# Mutating a nanobody against a Desulfovibrio thioredoxin domain-containing protein

The surface this nanobody covered, on a thioredoxin domain-containing protein from Desulfovibrio, was mostly one face of a helix, where an alanine and a methionine lay among charged and polar side chains. Neighboring loops and an asparagine from another helix completed the patch.

Target sequence: MLSKKLMASFILASSMAAGIVPGMSAVANAVEVTEENLPKLLEKLFRERPELVMDVLRRQSESVLDIAQQGSNLRRQHSLEAQWAQDMKVTKTVKTEGRPVMGSPKAKVRIVAFSDFTCHFCQQASKTVDVILQEYGKDVSLVFKNMPLDDKGPANIASAYFVAISQQSEEKAWQFYKALFADRDKLIAEGETFLKKTAEGLGVDMKRLAKDVHSKKVTDIIAEDQMDAQKLGIEGTPYFLVNNLVVRGALPLDLFKSAIDMALKNSK

Starting nanobody: EVQLVESGGGLVQPGRSLTLSCAASGFTLDGVFMGWYRQAPGKQRELVAAIARNVTDYADSVKGRFTISRDNAKNSIYLQMNSLRPEDTALYYCAASKINSLKKYWGQGTQVTVSS

Computed backbone of the complex, before any changes:
């Protein structure tokens, strides 16, 4: 019952199998690669032979990681630039009159730092800002606004010392600022003892300081800084205004410099 | 437990006045930021007025028309709203934050509608 149809089917299968030898079968008749069909051929190859792609990627694993990191960095930079373009459209008013200024008070770009001397990321960001102040010279200035967020540690009293010292000497206030961020671990471990030693080492009038750190004037200045933070909707430290541009957290130096450069380009 | 209860909202004509009240319990007002926020339909919540110790501040849009005040004995803050405009229509919230914290406590809100 299967004789002639089965024999014909078997003969056709045998004929196609013989094409593996020299003289090439239908498998040897490769599809021509064109611009039109290349995408589909590649998709089919990746689906059917994924090991070919994966083997290449494995041999290039450090390059693949570098490409992925580069793409992530570019995405972050693009997102920040889009945010800063919107920031330029909205004036952000903060109180800076009478505050100590590091660098030129006539600088085209003003960094306003909302920060806490006991905050780890604030310490990290202070190093970045120091490099920026050094590299940009007279074009960039810094104003510090106090946001002491730890009511169980020395954050409050550290801010009060900074403000009180600034009422005696702007230069000594900035030296104090640098000393506190340089030795944050000592500030946390020793508290007011470290603050007193540091202020005394800078030649601060310690009798006046002891009176001023609890004064209404110092307390009101810190309250004004925290009111500006509430007005800006600040939810953590550090937070920076580079003119109107918002920088949240301890932004890497290259990205922080991008904010500075953008603000410089838009300044008069 | 911290609680904030607003009152004094309502419907008023343009040019009229309202006084909002916010009674606080579960803390003293000393060393606390207290503020009035508002949210108009389709807009983000914005700070209108704030008080901490001897310092007050206002949004530019309300300066000279609104006055925040504090009564420590009653543990309350007030917002006197004069020369009301249709643009002042919003849900008004009382908020509090301890001076060393960014955590805010919120009231339920009170509606102010300024319409002719």
């Amino acid at each position: 019952m299967l004789s002639k149809k089965l024999m014909a089917s078997f003969i056709l299968a045998s004929s196609m199998a013989a094409g593996i030898v020299p003289g090439m079968s239908a498998v040897a008749n490769a599809v021509e690669v064109t611009e039109e069909n290349l995408p589909k051929l590649l998709e089919k190859l990746f689906r059917e032979r994924p090991e070919l792609v994966m083997d290449v990627l494995r041999r290039q694993s450090e390059s693949v990681l570098d490409i992925a990191q580069q793409g992530s960095n570019l995405r972050r930079q693009h997102s920040l630039e889009a945010q800063w373009a919107q920031d330029m459209k909205v004036t952000k008013t903060v109180k800076t009159e009478g505050r100590p200024v590091m660098g030129s008070p006539k600088a085209k770009v003003r960094i306003v730092a909302f920060s806490d001397f006991t905050c780890h990321f604030c310490q990290q960001a202070s190093k970045t800002v120091d490099v920026i102040l050094q590299e940009y010279g007279k074009d960039v200035s810094l104003v510090f606004k106090n946001m002491p967020l730890d009511d169980k540690g020395p954050a409050n009293i550290a801010s009060a010392y900074f403000v009180a010292i600034s009422q005696q000497s702007e230069e000594k206030a900035w030296q104090f600022y640098k000393a506190l961020f340089a030795d944050r671990d000592k500030l946390i471990a020793e508290g007011e003892t470290f603050l007193k030693k540091t202020a005394e080492g800078l030649g601060v009038d310690m009798k006046r300081l002891a009176k001023d750190v609890h004064s209404k004037k110092v307390t009101d200045i810190i309250a004004e800084d925290q009111m500006d933070a509430q007005k800006l909707g600040i939810e953590g430290t550090p937070y920076f205004l580079v003119n109107n541009l918002v920088v949240r957290g301890a932004l890497p130096l290259d990205l922080f410099k991008s904010a500075i450069d953008m603000a410089l380009k838009n300044s008069k | 437990e911290v609680q904030l209860v607003e009152s004094g909202g309502g419907l008023v004509q343009p040019g009229r006045s309202l006084t909002l009240s916010c009674a606080a319990s579960g803390f003293t007002l000393d060393g606390v930021f207290m503020g009035w926020y508002r949210q108009a339909p389709g807009k983000q919540r914005e700070l209108v007025a704030a008080i901490a110790r001897n310092v007050t501040d206002y949004a530019d849009s309300v300066k000279g028309r609104f006055t925040i005040s504090r009564d420590n004995a009653k543990n309350s803050i007030y917002l006197q709203m004069n020369s009301l405009r249709p643009e002042d229509t919003a849900l008004y919230y009382c908020a509090a934050s301890k001076i060393n914290s960014l955590k805010k406590y919120w009231g339920q809100g009170t509606q102010v509608t300024v319409s002719s």

All structures and binding changes here were computed by a predictive model, not measured. A script chose the mutations, building each candidate on the incumbent, the best design so far. Numbering runs sequentially along each chain, without an antibody scheme, and every residue numbered above 116 is the target's.

## Arg53Asn and Asn100Gly

Arg53 in the nanobody's CDR2 loop rested against the target's Thr219, while Asn100 in CDR3 touched Asp151 and hydrogen-bonded to Asn156. Shortening both was predicted to weaken binding. The replacements only grazed the target, and Ile99 lost its backbone hydrogen bond to Gln226. Lost reach was a plausible cause, though neither mutation was isolated.

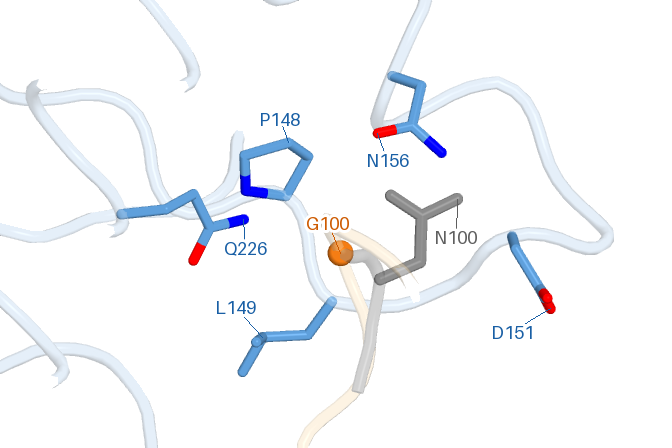
Asn100Gly near target Leu149, Asp151 and Asn156, with the old side chain gray, the new residue orange and the target's residues blue. Here and below, any dashes link polar atoms that lie close in one sampled model; some don't hold up in repeat predictions, and the text doesn't count them.

## Ser97Ala, Ile99Val and Asn100Gly

This candidate trimmed CDR3, where Ser97 brushed the target's Gln230, Ile99 held Gln226 and Asn100 bonded to Asn156. It ranked about level with the incumbent, which stayed. The smaller residues made only faint contact, but Arg53 settled against Ala223, perhaps offsetting the losses.

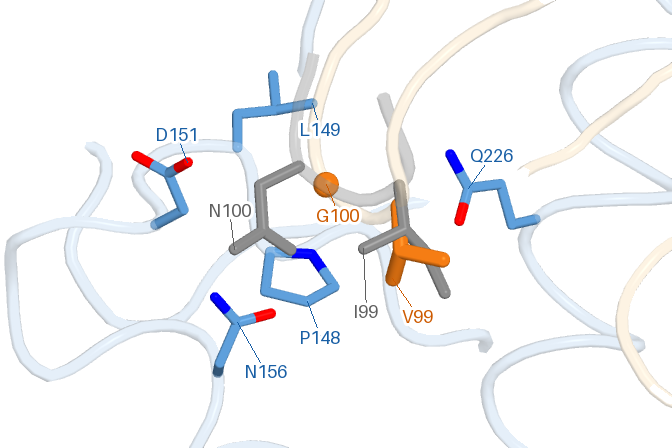
Asn100Gly and Ile99Val beside target Asp151, Asn156 and Gln226.

## Thr56Ile and Asn100Gly

Thr56 in CDR2, which skimmed the target's Met227, was mutated along with Asn100, the partner of Asn156. Predicted affinity hardly moved, and neither mutation was kept. Ile56 found no lasting contact and Gly100 gave up the hydrogen bond, suggesting that this bond was dispensable.

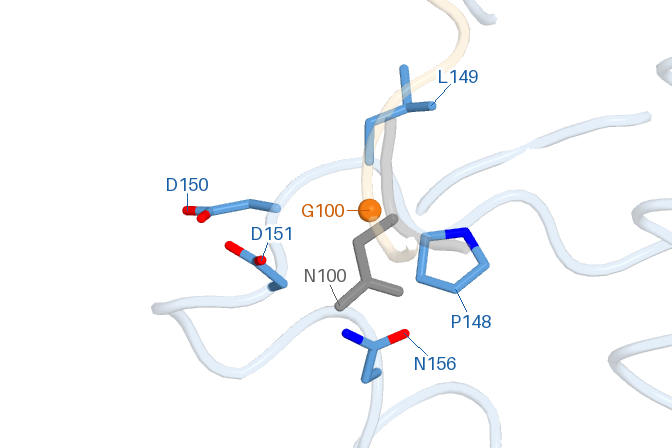
Asn100Gly by the target's Pro148 to Asp151 loop and Asn156.

## Arg53Ile, Ile99Gln and Leu102Gly

Arg53 lay on the target's Thr219, Ile99 on Gln226, and CDR3's Leu102 against Leu149, Glu235 and Gly236. With all three replaced, predicted affinity fell sharply. The nanobody could not be placed reliably, leaving no contacts to interpret. Losing leucine's nonpolar bulk was one possible cause.

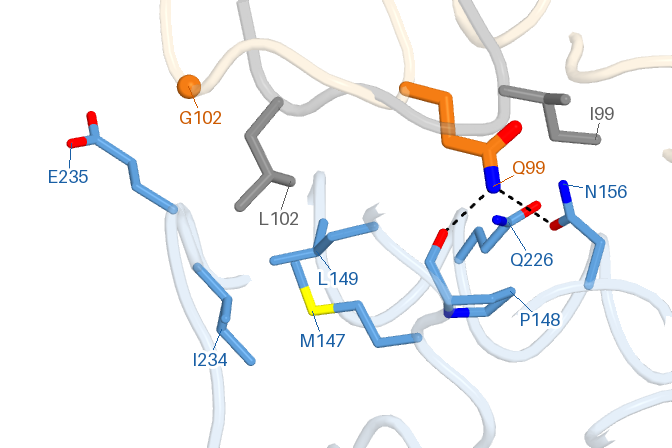
Leu102Gly and Ile99Gln with target Met147, Leu149, Gln226 and Glu235.

## Phe33His

Phe33 in CDR1 leaned on the target's Gln230. Histidine in its place ranked worse. It still met Gln230, and Ser97 gained a hydrogen bond there, while Asn54 lost touch with Lys216. These contacts gave no clear explanation, but the site may prefer a larger, less polar ring.

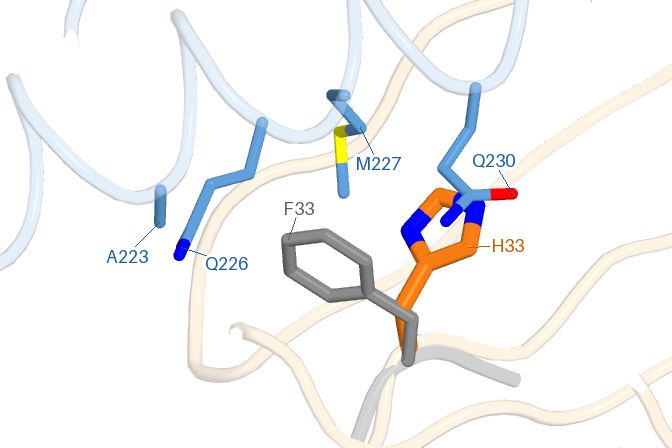
Phe33His facing target Ala223, Gln226, Met227 and Gln230.

## Tyr58Gln

Tyr58 in CDR2 had no stable contact with the target. The predicted effect of glutamine was neutral, and the incumbent stood. Gln58 also stayed clear of the target, which probably explained the tolerance.

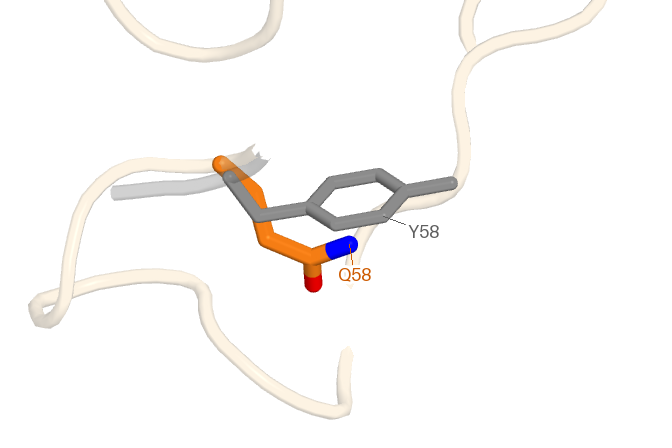
Tyr58Gln, with no target residue near enough to draw.

## Phe33Leu and Ile51Thr

Here Phe33, against the target's Gln230, changed together with Ile51, a CDR2 residue at the edge of Met227. The pair was expected to reduce affinity. Leu33 reached both Met227 and Gln230, Thr51 remained peripheral, and the nanobody's Lys63 came near the like-charged Lys231. Repulsion, the lost ring or poorer support for CDR2 could each have contributed.

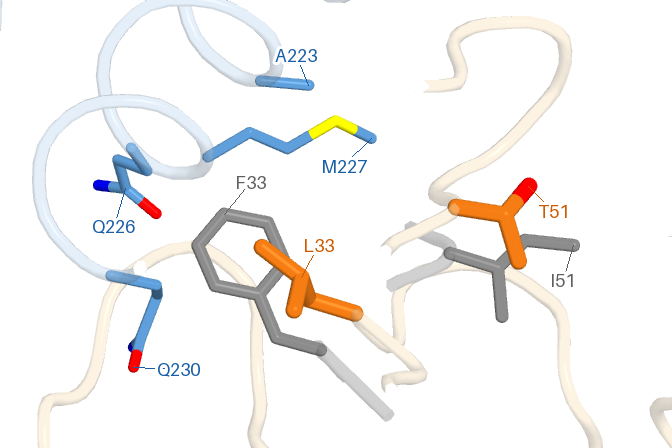
Phe33Leu and Ile51Thr near target Met227 and Gln230.

## Val55Thr and Tyr58Val

Val55 in CDR2 nestled among the target's Asp220, Glu224 and Met227, whereas Tyr58 lay outside the interface. Mutating both had a negative predicted effect. Thr55 retained only Met227, and Arg53 slipped off Thr219. Since position 58 had tolerated glutamine, swapping a valine methyl for a hydroxyl at 55 seemed the likelier cause.

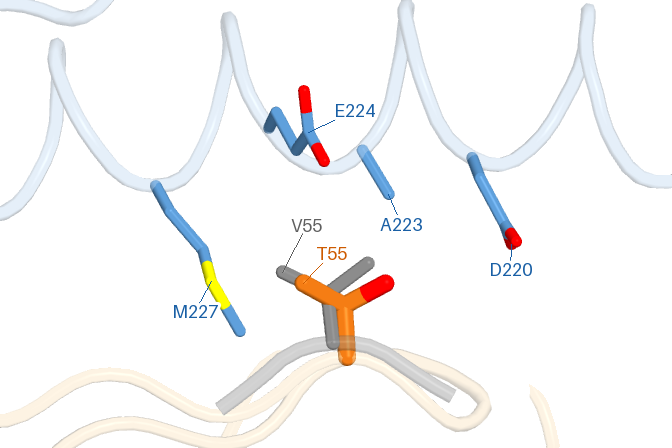
Val55Thr among target Asp220, Ala223, Glu224 and Met227.

## Ile51Pro

Ile51, in only glancing contact with the target's Met227, became proline. This candidate ranked far worse, and no trustworthy binding arrangement emerged. Proline restricts the backbone and lacks an amide hydrogen, so it may have distorted the strand leading into the CDR2 turn.

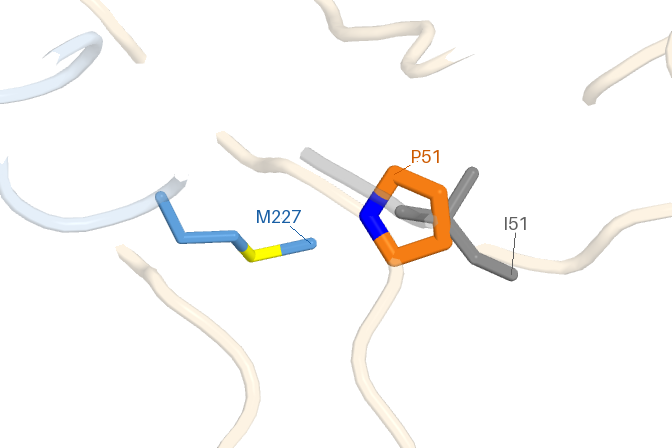
Ile51Pro laid onto the earlier design's pose, near target Met227.

## Ile51Tyr and Arg53Ala

Ile51, on the fringe of the target's Met227, grew to tyrosine, while Arg53, against Thr219, shrank to alanine. Predicted affinity fell. Tyr51 gained no grip and Ala53 merely brushed Ala223. The cost may have come from losing Thr219 or from crowding within the nanobody.

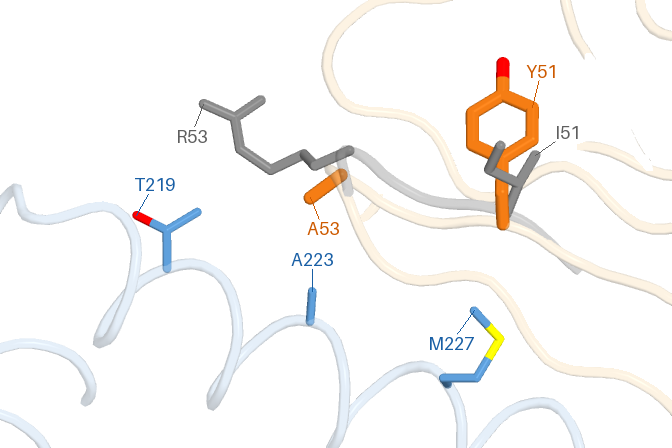
Arg53Ala and Ile51Tyr with target Thr219, Ala223 and Met227.

## Ile99Gln

Ile99 pressed against the target's Gln226 and formed a backbone hydrogen bond to it. Glutamine alone was predicted to strengthen binding, and this candidate became the incumbent. Gln99 itself only grazed Asn156, but Ser97 gained a hydrogen bond to Gln230, Asn100 bonded to the Pro148 backbone, and Arg53 reached Ala223. The benefit seemed indirect, perhaps a resettling of CDR3.

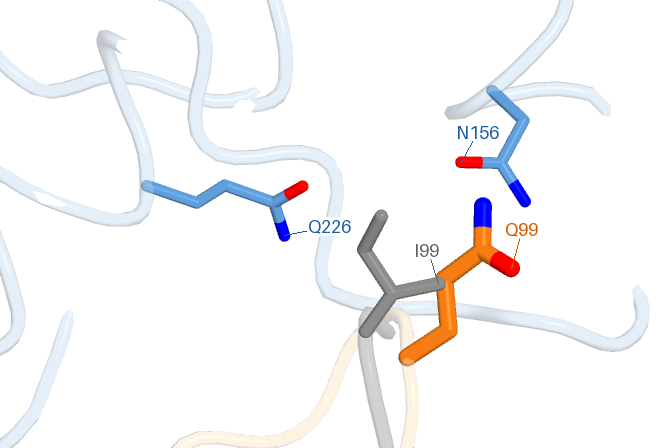
Ile99Gln with target Asn156 and Gln226.

## Asn100Lys

Asn100 now hydrogen-bonded to the target's Pro148 and Asn156 and lay against Leu149 and Asp151. Lysine was expected to reduce affinity. It touched Leu149, Asp151 and Asn156 but made neither hydrogen bond, nor a salt bridge. The site probably offered too little to repay confining a long, charged side chain.

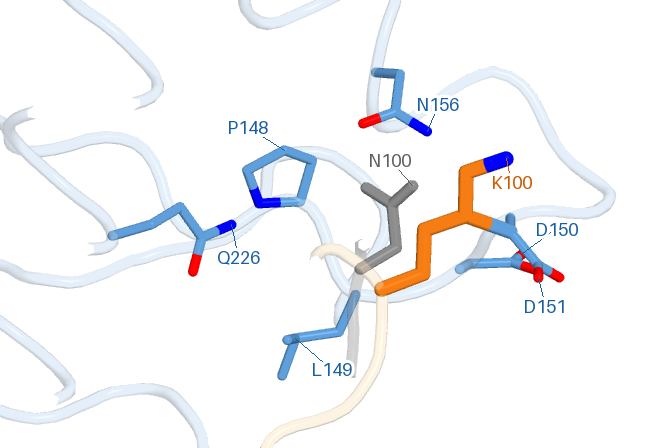
Asn100Lys beside target Pro148, Leu149, Asp151 and Asn156.

## Ala52Ile, Lys98Pro and Asn100Gly

Ala52 in CDR2 scarcely reached the target's Ala223 and Met227, Lys98 in CDR3 had no steady partner, and Asn100 bonded to Pro148 and Asn156. The combined predicted effect was positive, so all three mutations joined Ile99Gln in the incumbent.

Ile52 fitted against Ala223, Gln226 and Met227. Pro98 stayed off the target and Gly100 made little contact, while Gln99 took over bonding to Asn156. Covering the helix's nonpolar patch plausibly helped, as might a stiffer CDR3, but the contributions could not be separated.

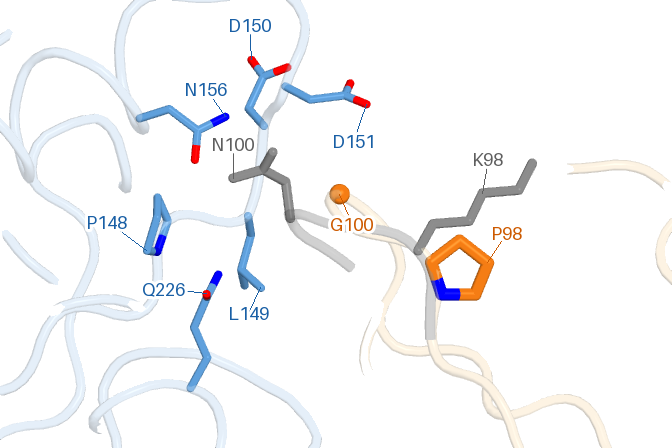
Asn100Gly and Lys98Pro near target Leu149, Asp151 and Asn156.

## Ile51Leu, Asp57Lys and Ser97His

Ile51 skirted the target's Met227, Asp57 in CDR2 formed a salt bridge with Lys231, and Ser97 hydrogen-bonded to Gln230. Replacing them was predicted to weaken binding greatly. His97 preserved the hydrogen bond, but Lys57 put a positive charge beside Lys231, and Leu102 left Leu149 and Glu235. Turning attraction into repulsion was the most obvious suspect, though it was not tested alone.

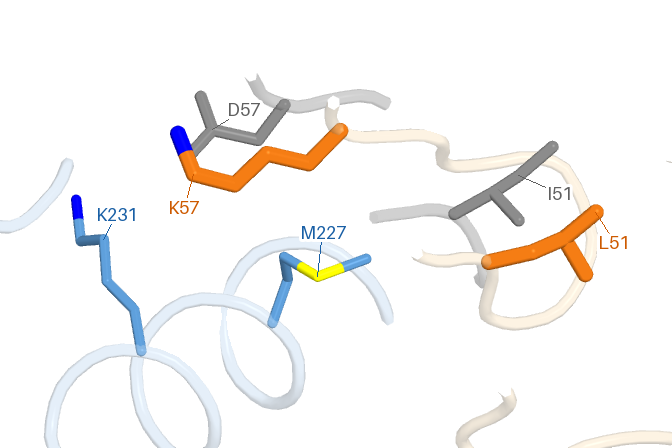
Asp57Lys and Ile51Leu opposite target Met227 and Lys231.

## Val32Ser and Asn54Ser

Val32 in CDR1 made no persistent target contact, and Asn54 in CDR2 rested on Lys216. Serine at both positions was expected to enhance affinity, and both were carried forward. Ser32 remained outside the interface, while Ser54 hydrogen-bonded to the target's Lys216 and Asp220. Leu102 gained contact with Met147 and Gly236, although Gln99 lost its bond to Asn156. A hydroxyl can both accept and donate hydrogen bonds, which may suit that charged pair, but Ser32 could also have helped.

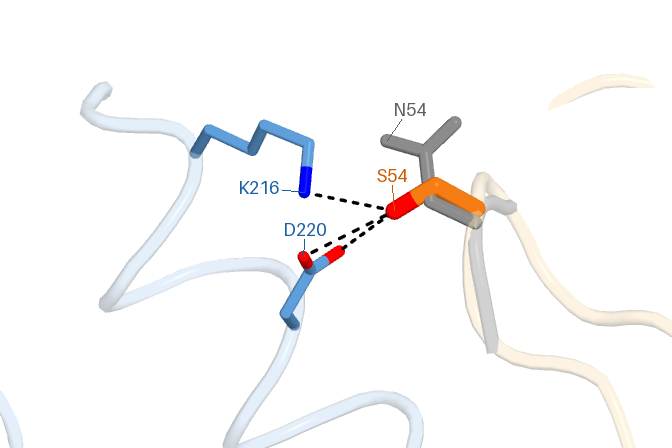
Asn54Ser with target Lys216 and Asp220.

## Val55Arg and Leu102Ile

Val55 sat against the target's Asp220, Ala223 and Glu224, and Leu102 against Met147, Leu149, Glu235 and Gly236. Predicted affinity fell steeply when both were mutated. Arg55 made a salt bridge with Glu224 but lost valine's snug fit, while Ile102 kept only Leu149 and Glu235. Shape at one or both sites apparently mattered more than the new charge pair.

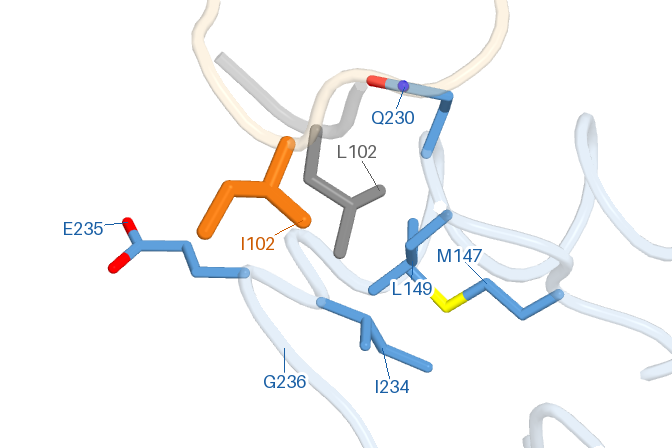
Leu102Ile among target Met147, Leu149, Glu235 and Gly236.

## The resulting design

The best design carried Val32Ser, Ala52Ile, Asn54Ser, Lys98Pro, Ile99Gln and Asn100Gly. It ranked far better than the start, with a confidently predicted interface.

Final nanobody: EVQLVESGGGLVQPGRSLTLSCAASGFTLDGSFMGWYRQAPGKQRELVAAIIRSVTDYADSVKGRFTISRDNAKNSIYLQMNSLRPEDTALYYCAASPQGSLKKYWGQGTQVTVSS

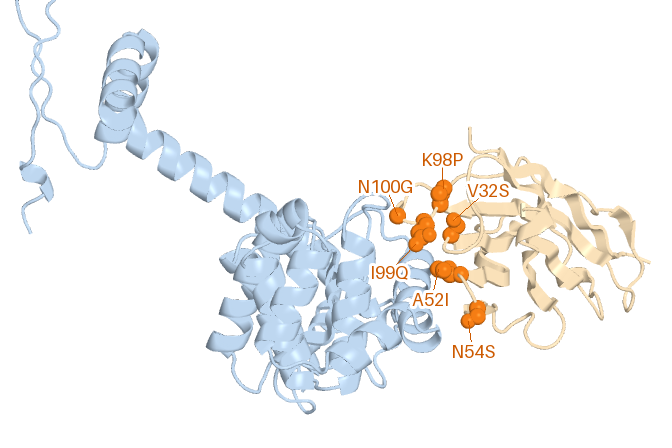
The final complex, with the target pale blue, the nanobody pale orange and side chains that differ from the start as orange spheres.

## What this target wants from a binder

The predictions favored nonpolar cover for the target helix around Ala223 and Met227, supplied by the nanobody's Phe33, Ala50, Ile52 and Val55, with Leu102 fitting against the adjacent loops. Around that core they favored matched polar partners: a small hydroxyl at 54 for Lys216 and Asp220, an acid at 57 for Lys231, and hydrogen bonds from Ser97 and Lys104 to Gln230. In CDR3, glutamine was preferred to isoleucine at 99, and position 100 could take glycine in some combinations.

Single mutations argued against histidine at 33, proline at 51 and lysine at 100. Less directly, combinations argued against a positive charge at 57 and against replacing Val55 or Leu102. Every candidate that altered Ile51 or Arg53 also ranked worse, so even residues with little target contact may be worth preserving.